# A nanobody against an L7Ae-family protein

Our starting design is a nanobody that rests two loops, CDR2 and CDR3, against a ribosomal protein L7Ae/L30e/S12e/Gadd45 domain-containing protein from Candidatus Fimimonas. Nothing here has been made or tested: the structures and binding effects are all predictions.

The target: MKSKIESYIGFAIKKGSVVFGCDSIERYKKKIFVLLETQSLSPNSRKVMEKCSVKFDCKLFEIEDFDFLKNKNCKALAICDKSLADAIVKVKEAEDKNGEHIN

The starting nanobody: QVQLQESGGGLVQAGGSLRLSCTASGRTFSNLVMGWFRQAPGKDREFVAAIGRDPDVTDNAGSVKGRFTISRDNAKNTVYLQMNSLKPEDTAVYYCAANAYGITRRADWYDYWGQGTQVTVSS

Co-folded model of the target and the binder:
Amino acid sequence: MKSKIESYIGFAIKKGSVVFGCDSIERYKKKIFVLLETQSLSPNSRKVMEKCSVKFDCKLFEIEDFDFLKNKNCKALAICDKSLADAIVKVKEAEDKNGEHIN
Amino acid sequence: QVQLQESGGGLVQAGGSLRLSCTASGRTFSNLVMGWFRQAPGKDREFVAAIGRDPDVTDNAGSVKGRFTISRDNAKNTVYLQMNSLKPEDTAVYYCAANAYGITRRADWYDYWGQGTQVTVSS
């Protein structure tokens, strides 16, 4: 059974509203509403993602290394759809309030 | 839940230096973005500086750029604000803050706040 986060990312992909990978995110010229990185992202790329969160003025969350991301060899992504990004943020912030199962 | 405690405030002459510390307890410090804000009497709370999970990623307000340096020591669960070339206009209560979302100047992103430490710069 897919998590809410996995489902929302899937909808964003289907809508063409995702930027994959740190290099593409850094060069992106339009609005980004949330940044997501997997647990396996390298320390150097994690630094890039923090810089992107400043550049795009958006939140950055760690997500599970879901199978579909692993199959795409993708460890970083940006959500360019505001409604789906807001939904992801709501779920991730609720997990952070519980404080115990967020990486 | 994170608890934050500032220290190192006090009275200092203009041109002097002071180092503020903020110790965190609770959830894992290394996953937190840390920030400093300040509030002078009768004024709105103002962003001073923030530091990411990676200590190399920082943001400083223009008014303190070149004078203040934010840093962190994850082994001690502590963030620092080194304040050099202090001016009377730096007089304020300084607040340590934390969030798990990213480096930002926006106070409303910070979920955790210390009680503040007074810094007074005399001419």
């Amino acid at each position: 059974m897919k998590s809410k986060i996995e489902s929302y990312i899937g909808f964003a992909i289907k809508k063409g509203s995702v930027v994959f990978g740190c290099d593409s995110i850094e060069r992106y010229k339009k609005k980004i509403f949330v940044l997501l990185e997997t647990q396996s992202l390298s320390p150097n790329s994690r630094k890039v993602m923090e810089k992107c969160s400043v550049k795009f003025d958006c939140k950055l969350f760690e997500i599970e290394d879901f199978d579909f991301l692993k199959n795409k060899n993708c460890k970083a992504l940006a959500i360019c759809d505001k409604s789906l990004a807001d939904a992801i943020v709501k779920v991730k912030e609720a997990e952070d309030k519980n404080g115990e199962h967020i990486n | 839940q994170v608890q934050l405690q500032e220290s190192g405030g006090g009275l200092v002459q203009a041109g002097g230096s002071l180092r503020l510390s903020c110790t965190a307890s609770g959830r894992t410090f290394s996953n937190l973005v840390m920030g400093w804000f300040r509030q002078a009497p009768g004024k709105d709370r103002e962003f001073v500086a923030a530091i990411g999970r990676d200590p190399d990623v920082t943001d400083n307000a223009g008014s303190v750029k070149g004078r203040f340096t934010i840093s962190r020591d994850n082994a001690k669960n502590t963030v620092y604000l080194q304040m050099n070339s202090l001016k009377p206009e730096d007089t304020a209560v300084y607040y340590c803050a934390a969030n798990a979302y990213g480096i930002t100047r926006r106070a409303d992103w910070y979920d955790y706040w210390g009680q503040g430490t007074q810094v007074t710069v005399s001419s």

Numbering runs sequentially along each chain, with no antibody scheme, and substitutions always belong to the binder.

CDR2 lies along a charged target helix. Binder R53 forms salt bridges with target E37 and E50, but sits near the like-charged R46. Binder D56 pairs with target K47, and binder V57 rests on K47, E50 and K51. In CDR3, Y101 makes a backbone-to-backbone hydrogen bond with the target strand at L60, I103 leans on target V54, and W109 covers target C58 and K59.

## CDR2 and the charged helix

With R53L/V57I/G102P in place, predicted binding falls sharply from that of the starting design, our first incumbent. No reliable pose emerges. Leucine cannot replace the arginine's salt bridges, and proline may strain CDR3, but we can't separate the effects.

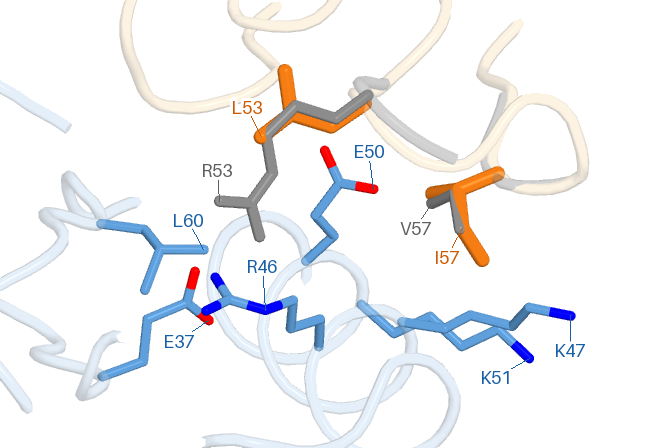
R53L and V57I on the earlier pose near target E37, K47 and E50, with old side chains gray, new ones orange and target residues blue. These views use one predicted model apiece and draw its polar contacts as dashes; some don't hold up in repeat predictions, and the text doesn't count them.

The predicted affinity of G52Y/R53T/D56E trails the incumbent's by far, again without a dependable pose. Binder G52 only grazes target E50, and a ring there may crowd the loop, while the other substitutions remove or reposition charges.

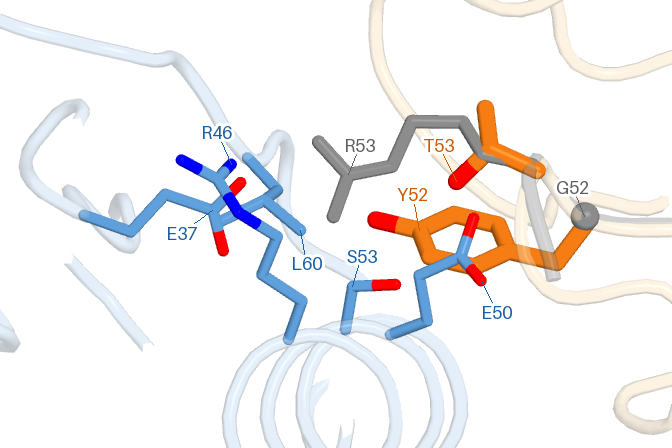
R53T and G52Y on the earlier pose, near target E37, R46 and E50.

So here's the deal with R53K/D54F/T104L: it is predicted to bind better, and becomes the incumbent. Binder K53 keeps the backbone hydrogen bond to target E50, shedding both the salt bridges and the awkward approach to R46. Binder F54 spreads across target P43, R46 and K47, and L104 reaches target C58 and K59. Binder Y101 also gains a hydrogen bond to target D96. Long charged side chains have greasy stems, and covering them plausibly outweighs the lost charge pairs.

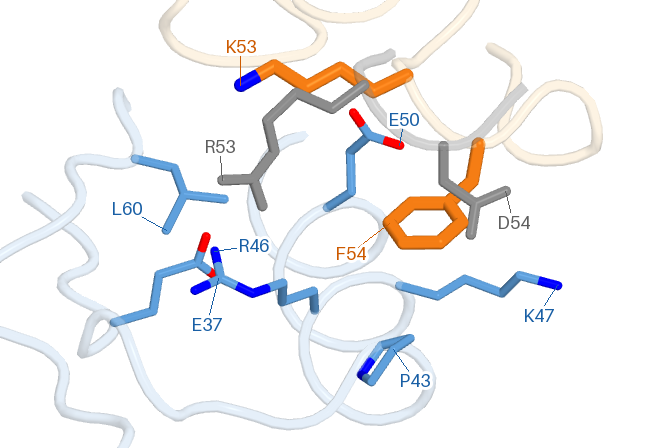
D54F and R53K with target E37, P43, R46, K47 and E50.

The modelled effect of F54S/I103V is about neutral, so the incumbent stays. Serine gives up target P43 and R46 but adds a hydrogen bond to E50, perhaps in compensation. Valine keeps isoleucine's backbone hydrogen bond to target S53 and its contact with target V54.

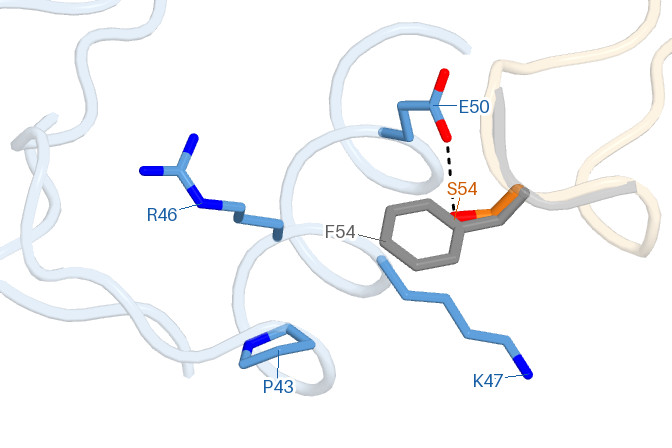
F54S with target P43, R46, K47 and E50.

Computed against the incumbent, F54I/V57Y/L104H is strongly negative for binding, and its placement is uncertain. Three nonpolar contacts change shape together, and tyrosine may be too large for valine's seat on the helix.

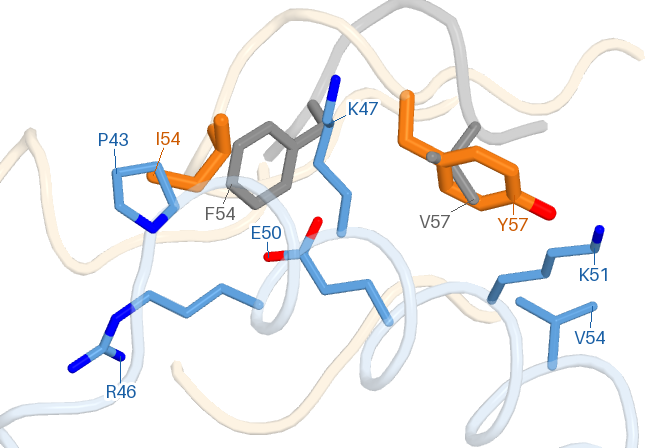
F54I and V57Y near target P43, R46, K47, E50 and K51.

## CDR3 and the end of the helix

With A100I/I103S/W109Y, the binder is expected to bind less tightly. Serine loses the packing on target E50 and V54 and the hydrogen bond to target S53. Tyrosine keeps target K59 but lets go of target D57, and isoleucine merely brushes target D96. Thinner packing is a likely explanation.

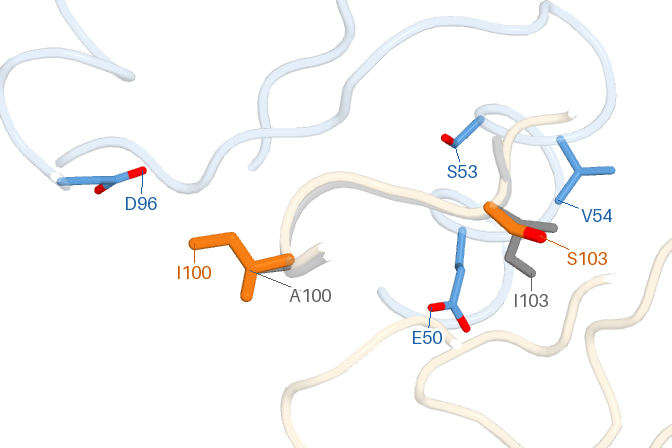
I103S and A100I with target E50, S53, V54 and D96.

With G52V/G102K/L104K in place, predicted binding drops steeply, and no pose is trustworthy. Two glycines acquire side chains where room may be scarce, and a positive charge replaces the leucine beside target K59.

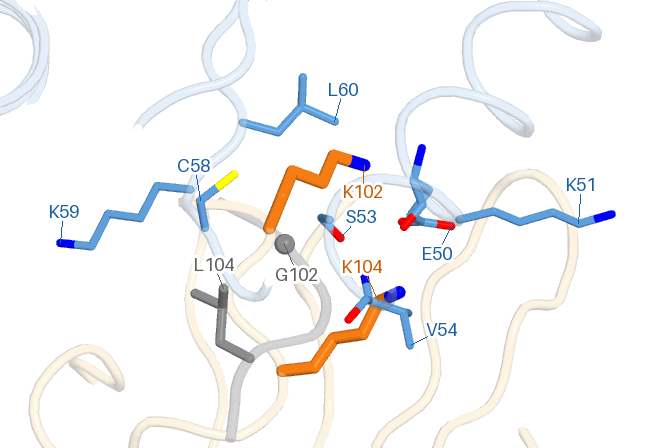
L104K and G102K on the earlier pose, near target S53, C58 and K59.

The computed affinity of V57G/A100V/I103L falls well short of the incumbent's. Leucine preserves isoleucine's contacts, and the new valine stays peripheral. Glycine, however, leaves target K47 and K51, and binder F54 loses target P43 and its hydrogen bond to E50. This suggests that binder V57 helps seat the whole loop.

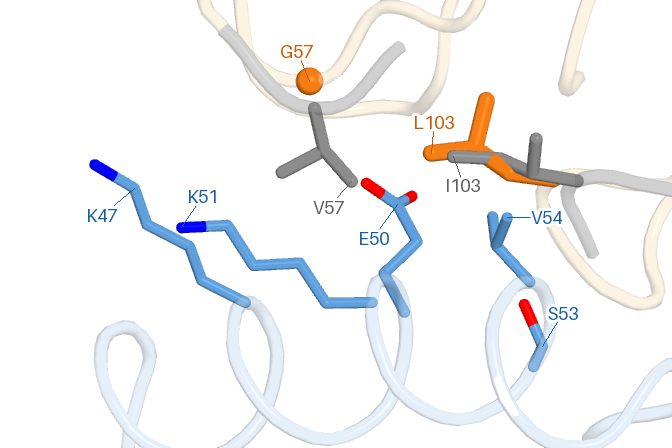
I103L and V57G with target K47, E50, K51, S53 and V54.

As for V33T/A100P/I103V, it is predicted to bind better, and we carry all three forward. Binder V103 holds target S53 and V54, while binder T33 and P100 scarcely reach the target. The contacts don't explain the gain, though proline may stiffen CDR3 just before Y101.

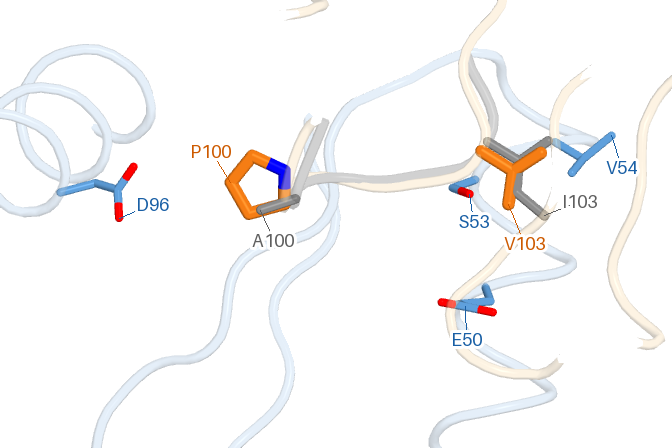
I103V and A100P with target E50, S53, V54 and D96.

## The patch around target P43, R46 and K47

The predicted effect of G52S/F54R is a large loss of binding, with no convincing pose. Arginine would bring positive charge up against target R46 and K47, though the lost glycine may matter too.

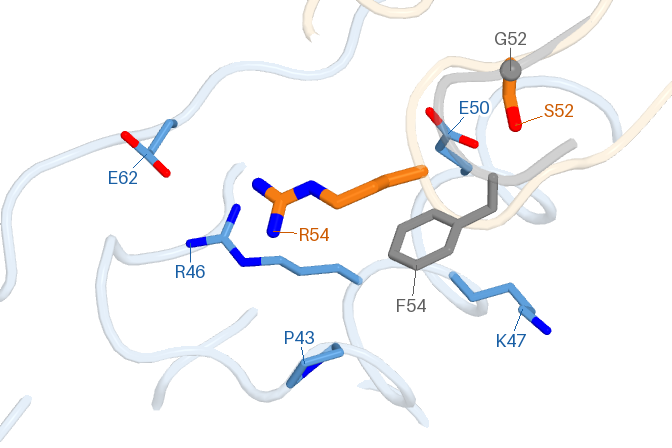
F54R and G52S on the earlier pose, near target P43, R46, K47 and E50.

Against the incumbent, F54H/D56S/D59P computes as strongly unfavorable and finds no settled pose. Serine cannot form the salt bridge to target K47, histidine makes the ring more polar, and proline constrains a position that touched target V54.

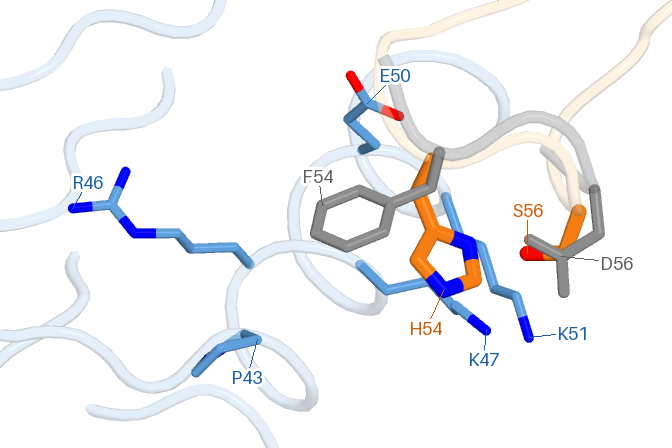
F54H and D56S on the earlier pose, near target P43, R46 and K47.

With F54S/P100G/V103A, we expect much weaker binding. Serine makes the same contacts as in the earlier, neutral mutant, so suspicion falls on CDR3. Alanine loses target V54 and the hydrogen bond to target S53, and glycine probably loosens the loop. Binder G102 picks up that bond, while L104 shifts from target C58 and K59 onto V54.

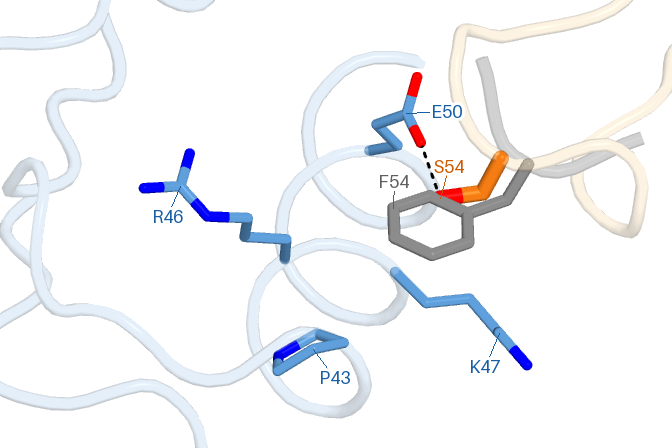
F54S with target P43, R46, K47 and E50.

## The strand edge and the flanks of the interface

With D56Y/Y101V/V103H in place, predicted binding plunges, leaving no credible pose. The salt bridge to target K47 is forfeited, and valine is probably too short to span target K59, F61 and E93 as tyrosine does.

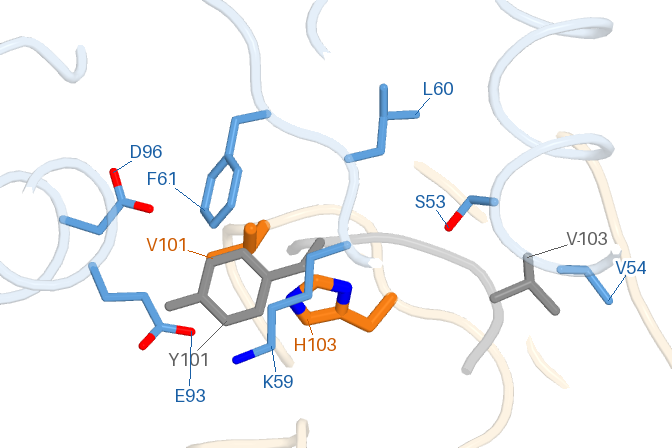
Y101V and V103H near target V54, K59, L60, F61 and E93.

The predicted affinity of N99T/A107L exceeds the incumbent's, and this mutant takes over. Neither position touches the target consistently, before or after, and binder L104 even loses target C58. Any benefit is presumably indirect, perhaps through the shape of CDR3.

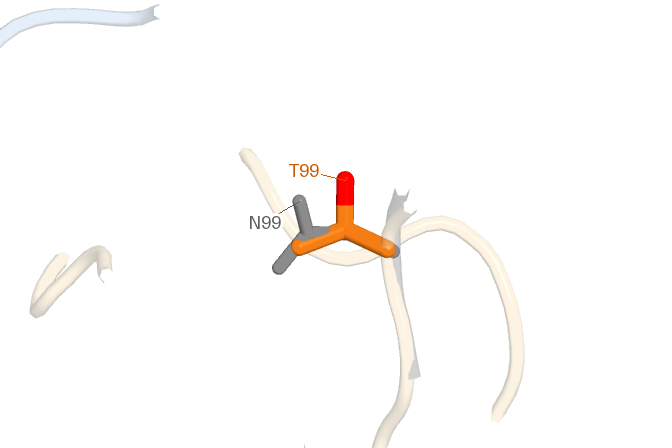
N99T, with no target residue close enough to be drawn.

Here's how G52L/P100R/L104P fares: it is predicted to bind far worse. Leucine does pack on target E50 and V54, while arginine only skims the target. But proline trades target K59 for V54, and binder V103 slides onto K59, losing target V54 and its hydrogen bond to target S53. New contacts apparently don't make up for a displaced CDR3.

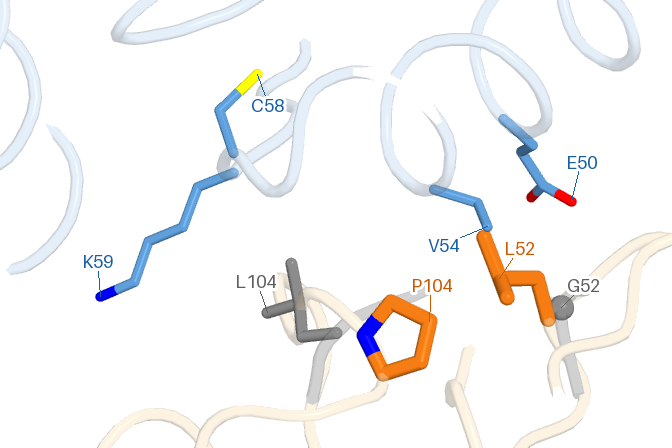
G52L and L104P with target E50, V54, C58 and K59.

The modelled effect of F54Y/W109L is greatly reduced binding. Tyrosine keeps most of phenylalanine's contacts but misses target P43. Leucine retains only K59 of the tryptophan's three target partners, although binder R106 now reaches target D57. Both patches lose coverage, and either could be responsible.

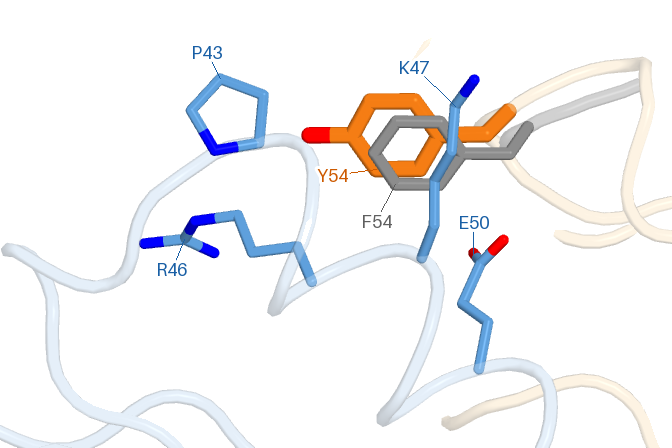
F54Y with target P43, R46, K47 and E50.

## What this target wants

The best design carries V33T/R53K/D54F/N99T/A100P/I103V/T104L/A107L. It has a confidently modelled interface and is predicted to bind far better than the start.

Its sequence: QVQLQESGGGLVQAGGSLRLSCTASGRTFSNLTMGWFRQAPGKDREFVAAIGKFPDVTDNAGSVKGRFTISRDNAKNTVYLQMNSLKPEDTAVYYCAATPYGVLRRLDWYDYWGQGTQVTVSS

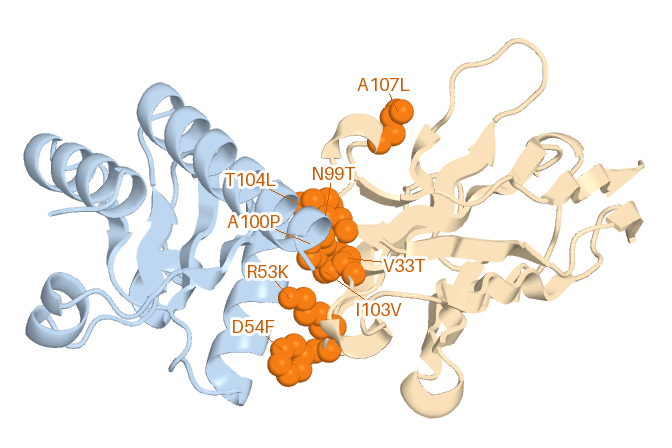
The final complex, with the target pale blue, the binder pale orange and side chains that differ from the start as orange spheres.

In CDR2, the predictions favor K53 and F54 hydrogen-bonding to target E50 through their backbones, with the phenylalanine covering target P43, R46 and K47. Serine at 54 can be tolerated with different contacts. They also favor the binder's acidic D56 opposite target K47, a compact V57 on the helix, and D59 against target V54.

In CDR3, they favor Y101 along the target strand, hydrogen-bonding to L60 and D96, and a branched hydrophobe at 103 against target V54. Binder L104 covers target K59, and the broad ring of W109 spans target D57 to K59. Binder T99, P100 and L107 accompany predicted gains with little or no contact, so the loop's own shape may matter too.

The predictions argue against replacing binder G52 or G102, shrinking 103 to alanine or serine, trimming the aromatics at 101 and 109, and adding positive charge at 54 or 104. Since every mutant combines substitutions, these preferences are inferred from combinations rather than established one residue at a time.